# Editing a minibinder against a Bacteroidaceae helix-turn-helix protein

The target is a helix-turn-helix type 11 domain-containing protein from Bacteroidaceae, or possibly one domain of it: MTSLSAINYIERINRMYRLIRMENTGSLNELAARLRVSERTVSNYLEELRLMGAEISFSRTRNTYFFGNRFVLYATFEARIDADVLDDSTGHDVCNYNKSLKNI

The starting minibinder is: QRRSLYLELTFPYNGNEIIFRIRRDGRIAVRYKKGEHGEPDKRLLKKLEREAEELAELFKALQ

The binder's first strand pairs with a target strand, making backbone hydrogen bonds to the target's Thr76, Glu78, Arg80 and Asp82. Alongside, the binder's helix rests against a helical surface that includes the target's Ala6, Tyr9, Leu51 and Met52. All structures and binding effects here come from computation, not experiment.

## Tryptophan at 11, isoleucine at 12

Does tryptophan in place of the binder's Phe11, with isoleucine in place of Pro12, reduce binding? No, predicted binding rises greatly, and both edits carry forward.

The larger ring keeps phenylalanine's contacts with target Tyr9, Ile10 and Ala75 and also reaches Ile13 and Met52. Isoleucine has the backbone NH that proline lacks, and it forms a backbone hydrogen bond with target Tyr74. Fuller packing and longer strand pairing may both help, though their shares cannot be separated.

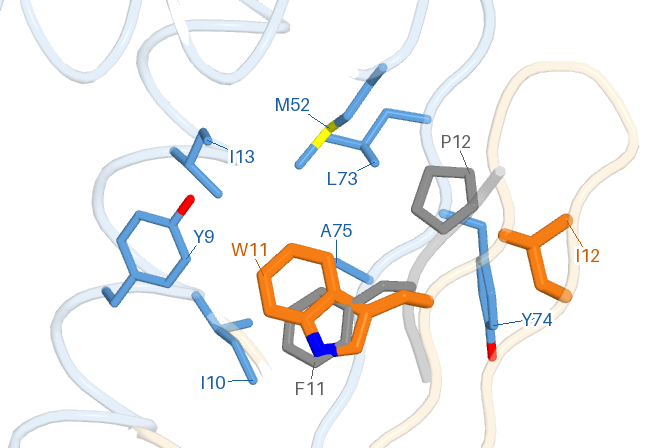
Tryptophan 11 and isoleucine 12 near target Tyr9, Ile13, Met52 and Tyr74, with old side chains gray, new ones orange and target residues blue. Dashes in these pictures mark polar contacts in a single prediction; some don't hold up in repeat predictions, and the text doesn't count them.

## Phenylalanine at 9, serine at 10, leucine at 29, alanine at 44

Phenylalanine, serine, leucine and alanine in place of the binder's Leu9, Thr10, Ala29 and Leu44: good idea or bad? Bad idea; predicted binding drops far below the best design so far.

Position 9 trades target Phe77 for Ile10, serine loses the packing against target Tyr74, and alanine falls short of target Met52. Thinner hydrophobic packing is a plausible cause.

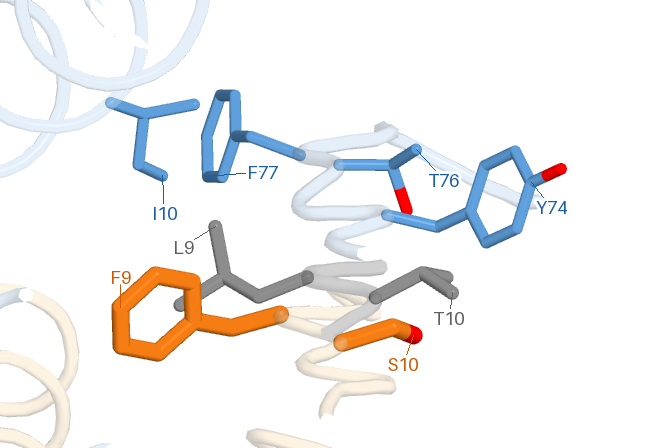
Phenylalanine 9 and serine 10 with target Ile10, Tyr74, Thr76 and Phe77.

## Histidine at 13

Is the binder improved by histidine in place of its Tyr13? It appears not; modelled binding worsens.

Both rings lie against target Met52 and Phe71, so the contacts alone don't explain it. Perhaps the smaller, more polar histidine suits these greasy neighbours less well.

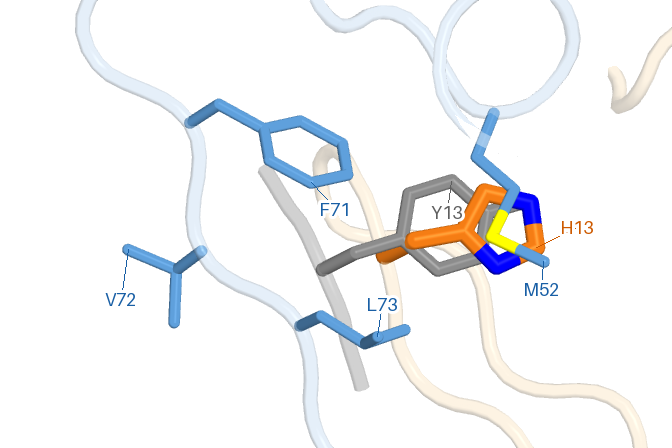
Histidine 13 with target Met52, Phe71 and Leu73.

## Histidine at 3, lysine at 31, asparagine at 45, aspartate at 53

Do histidine, lysine, asparagine and aspartate in place of the binder's Arg3, Arg31, Leu45 and Glu53 reduce binding? Yes, they are predicted to.

Position 3 still meets target Ile81, position 31 only grazes the target, and the other two make no lasting contact. The binder shifts and its Glu51 loses a hydrogen bond to target Ser5, but no single edit can be blamed.

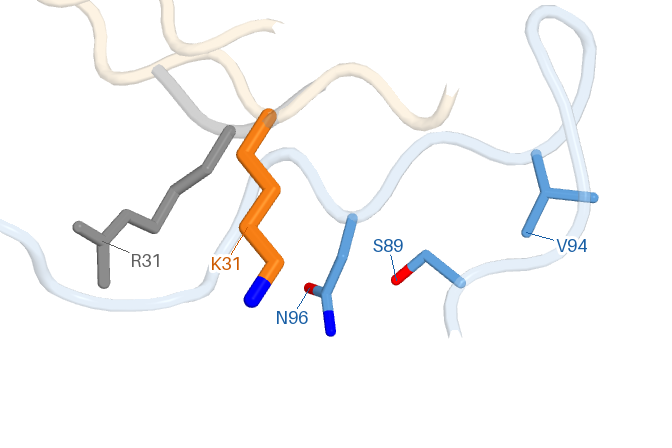
Lysine 31 with target Ser89, Val94 and Asn96.

## Glutamate at 47, lysine at 54

Glutamate in place of the binder's Lys47 and lysine in place of Glu54: good idea or bad? Bad idea; computed affinity falls.

Lys47 lies against target Tyr9 and Glu48. Glutamate gives up that packing and brings two negative charges together, which probably costs binding. Position 54 leaves target Thr2, and the binder's Glu51 loses its hydrogen bonds to target Ser5 and Ala6.

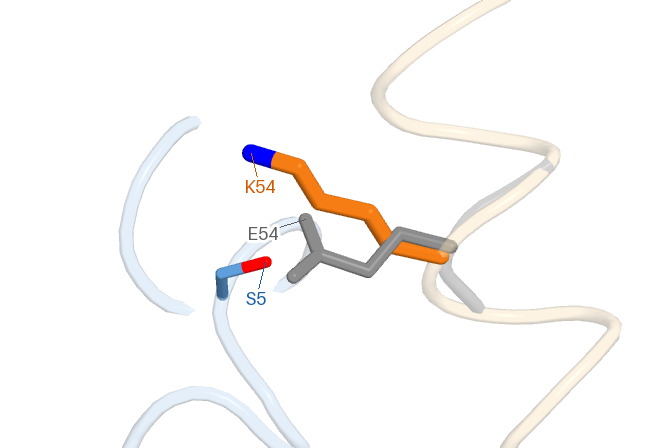
Lysine 54 near target Ser5, with the old binder laid onto the new pose.

## Glutamine at 5, serine at 30

Is the binder improved by glutamine in place of its Leu5 and serine in place of Val30? It appears not; predicted binding hardly changes, and neither is kept.

Position 5 only brushes the target either way, while serine gives up valine's contact with target Leu101. The hydrogen bond from binder Glu51 to target Ser5 disappears again, suggesting that it is dispensable.

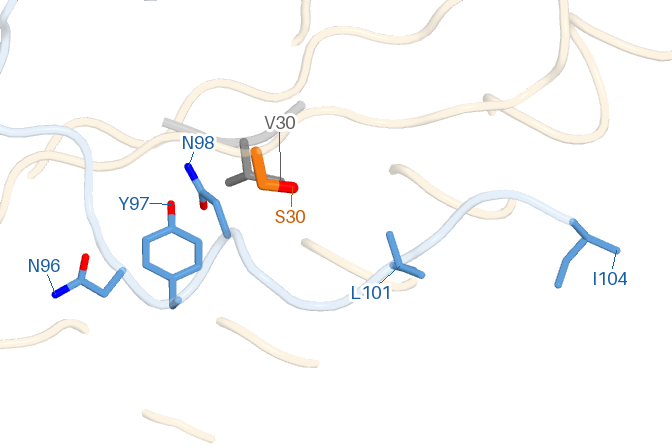
Serine 30 with target Tyr97, Asn98 and Leu101.

## Aspartate at 53

Does aspartate in place of the binder's Glu53 reduce binding on its own? No, modelled binding holds, though the edit is not adopted.

Neither side chain steadily touches the target. The earlier loss involving this edit therefore probably depends on its companions.

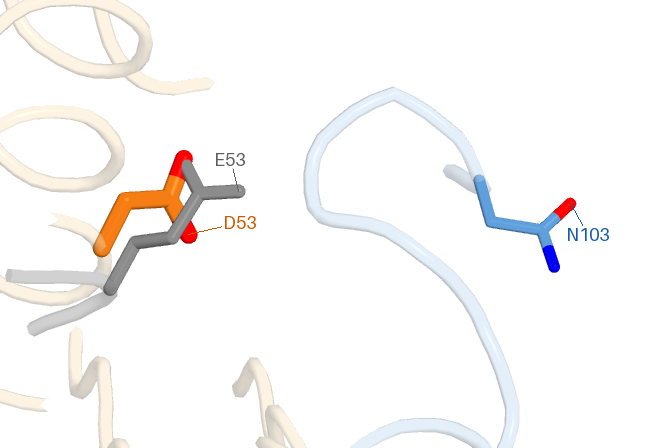
Aspartate 53 with target Asn103.

## Phenylalanine at 2

Phenylalanine in place of the binder's Arg2: good idea or bad? Neither, really. Predicted binding holds steady, and arginine stays.

This loop arginine only skims target Asp82, Ala83 and Asp84, and the ring finds no stable partner, so little seems at stake.

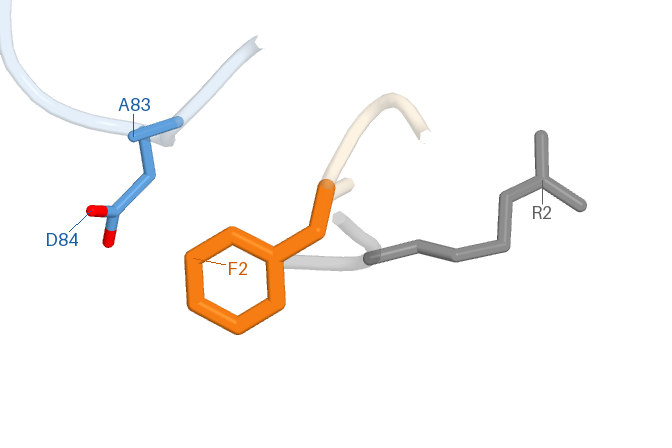
Phenylalanine 2 with target Ala83 and Asp84, the old binder overlaid on the new pose.

## Isoleucine at 9

Is the binder improved by isoleucine in place of its Leu9? It appears not; computed binding is about level, so leucine remains.

The side chain moves from target Phe77 to Ile10, apparently an even exchange of hydrophobic partners.

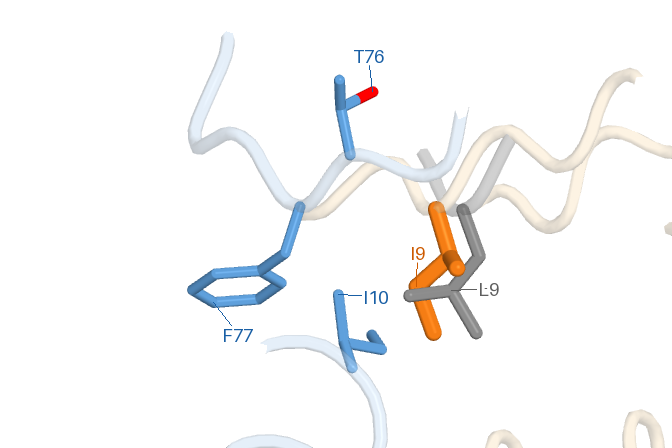
Isoleucine 9 with target Ile10, Thr76 and Phe77.

## Glutamates at 5 and 6

Do glutamates in place of the binder's Leu5 and Tyr6 reduce binding? Yes, expected affinity falls.

Position 6 keeps its backbone hydrogen bond, but trades the ring's packing against target Arg80 and Asp82 for a contact with Ala83. Position 5 stays marginal. Losing the ring may be the cost, as may adding negative charge beside an already acidic strand.

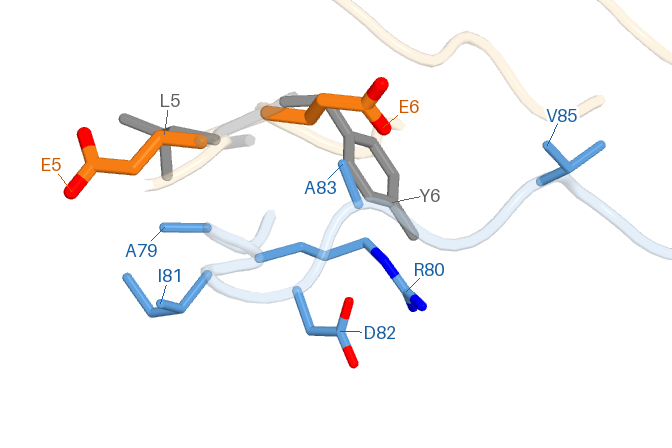
Glutamates 5 and 6 with target Arg80, Ile81, Asp82 and Ala83.

## Phenylalanine at 13

Phenylalanine in place of the binder's Tyr13: good idea or bad? Good idea; predicted affinity rises, making this the best design so far.

Without its hydroxyl, the ring stays on target Met52 and settles against Leu73 instead of Phe71. With histidine below tyrosine and phenylalanine above it, this patch seems to prefer the least polar ring.

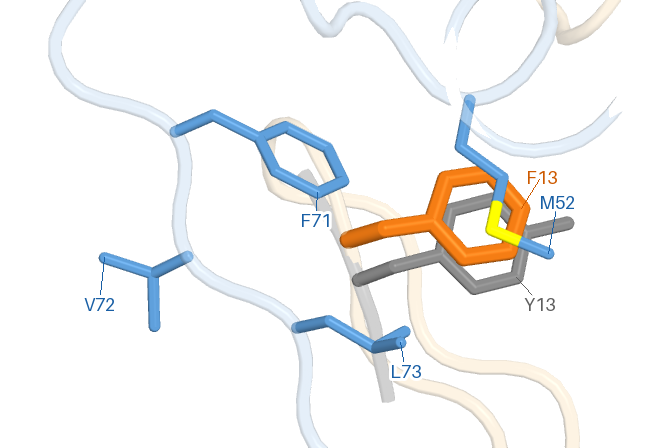
Phenylalanine 13 with target Met52, Phe71 and Leu73.

## Histidine at 51

Is the binder improved by histidine in place of its Glu51? It appears not; modelled binding is much the same, and glutamate stays.

Both residues rest against target Ala6 and Tyr9, so a negative charge seems unnecessary here.

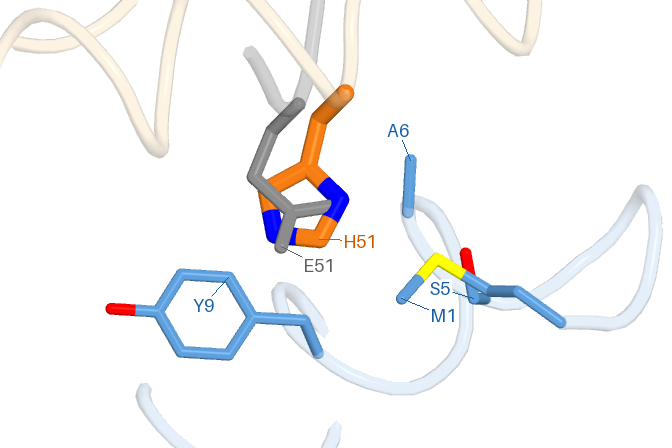
Histidine 51 with target Ser5, Ala6 and Tyr9.

## Phenylalanine at 11 and 51, tyrosine at 13, glutamate at 43

Do phenylalanines in place of the binder's Trp11 and Glu51, tyrosine in place of Phe13 and glutamate in place of Arg43 reduce binding? Yes, predicted binding falls steeply.

Position 11 loses target Ile13 and Met52, position 13 regains its less favored hydroxyl, and position 43 lets go of target Leu51. The new ring at 51 meets target Ser5, Ala6 and Tyr9. The two reversions probably contribute, but the other edits may too.

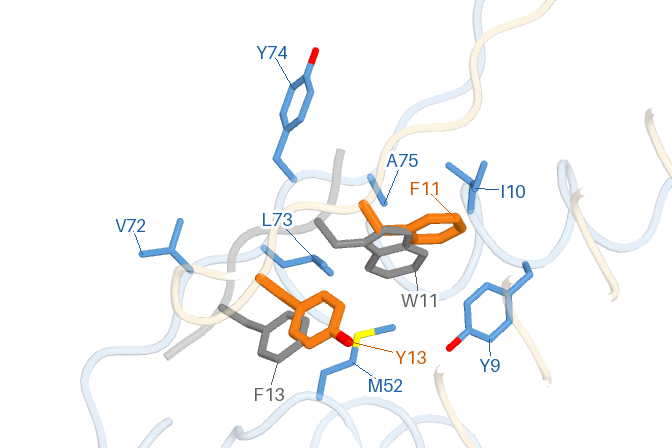
Phenylalanine 11 and tyrosine 13 with target Tyr9, Ile10, Met52 and Leu73.

## Proline at 2

Proline in place of the binder's Arg2: good idea or bad? Neither; computed binding barely moves, and the edit is dropped.

A glancing contact with target Leu86 becomes one with Ala83, again suggesting a peripheral position.

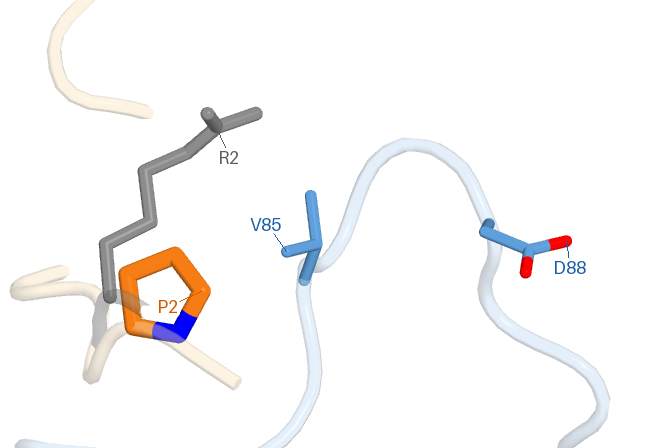
Proline 2 with target Val85 and Asp88.

## Glutamine at 8, arginine at 30, isoleucine at 44, phenylalanine at 58

Is the binder improved by glutamine, arginine, isoleucine and phenylalanine in place of its Glu8, Val30, Leu44 and Leu58? It appears so; predicted binding strengthens, and all four carry forward.

Glu8 forms a salt bridge with target Arg80 but sits near the like charge of target Glu78. Neutral glutamine removes that conflict and hydrogen-bonds to Arg80. Isoleucine adds a contact with target Glu48 and phenylalanine one with Ser3, while arginine gives up target Tyr97 and Leu101. Charge relief and extra packing are both plausible contributors.

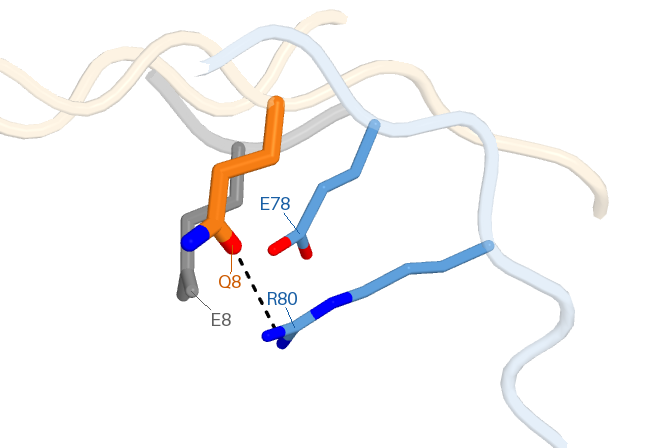
Glutamine 8 with target Glu78 and Arg80.

## Serine at 10, leucine at 12

Does serine in place of the binder's Thr10, with leucine in place of Ile12, reduce binding? No, modelled binding holds, though neither edit is kept.

Both backbone hydrogen bonds, to target Thr76 and Tyr74, survive. Serine loses its packing against Tyr74, but leucine still covers that residue, so strand pairing may matter more here than exact side-chain shape.

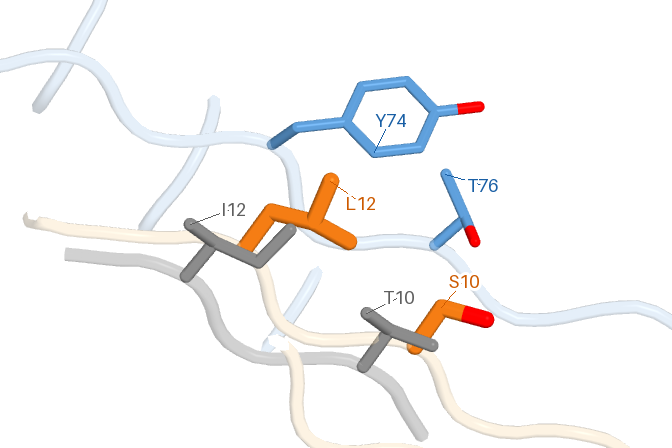
Serine 10 and leucine 12 with target Tyr74 and Thr76.

## The resulting design

The best design overall carries Gln8, Trp11, Ile12, Phe13, Arg30, Ile44 and Phe58. Its interface is confidently modelled, and it is predicted to bind far better than the start.

Its sequence is: QRRSLYLQLTWIFNGNEIIFRIRRDGRIARRYKKGEHGEPDKRILKKLEREAEELAEFFKALQ

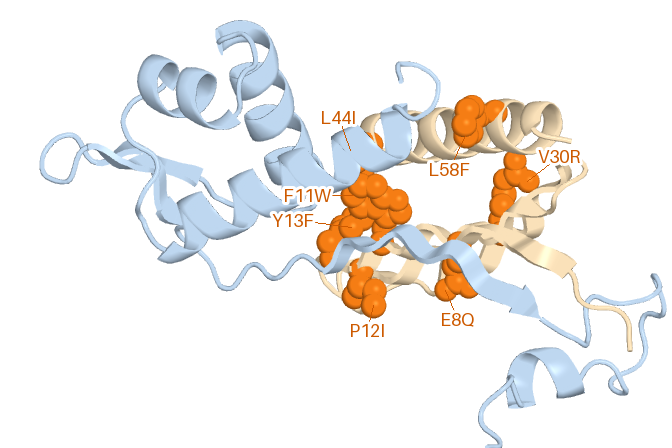
The whole complex, with the target pale blue, the binder pale orange and the changed side chains as orange spheres.

## What this target wants

The predictions favor a binder strand that pairs through positions 4, 6, 8, 10 and 12 with the target from Asp82 to Tyr74. At binder position 12, isoleucine and leucine both appear to serve. Beside it, they favor tryptophan at 11, reaching target Ile13 and Met52, and phenylalanine at 13, the only gain traced to a single edit.

Evidence from grouped edits also supports a binder with tyrosine at 6, a neutral hydrogen-bonding residue at 8, lysine at 47 and bulky hydrophobic side chains at 44 and 58. Binder positions 2 and 53 look tolerant.

The predictions argue against a more polar ring at 13 and, less directly, against proline at 12, shrinking 11 or 44, and glutamate at 6 or 47, near the target's own acidic residues.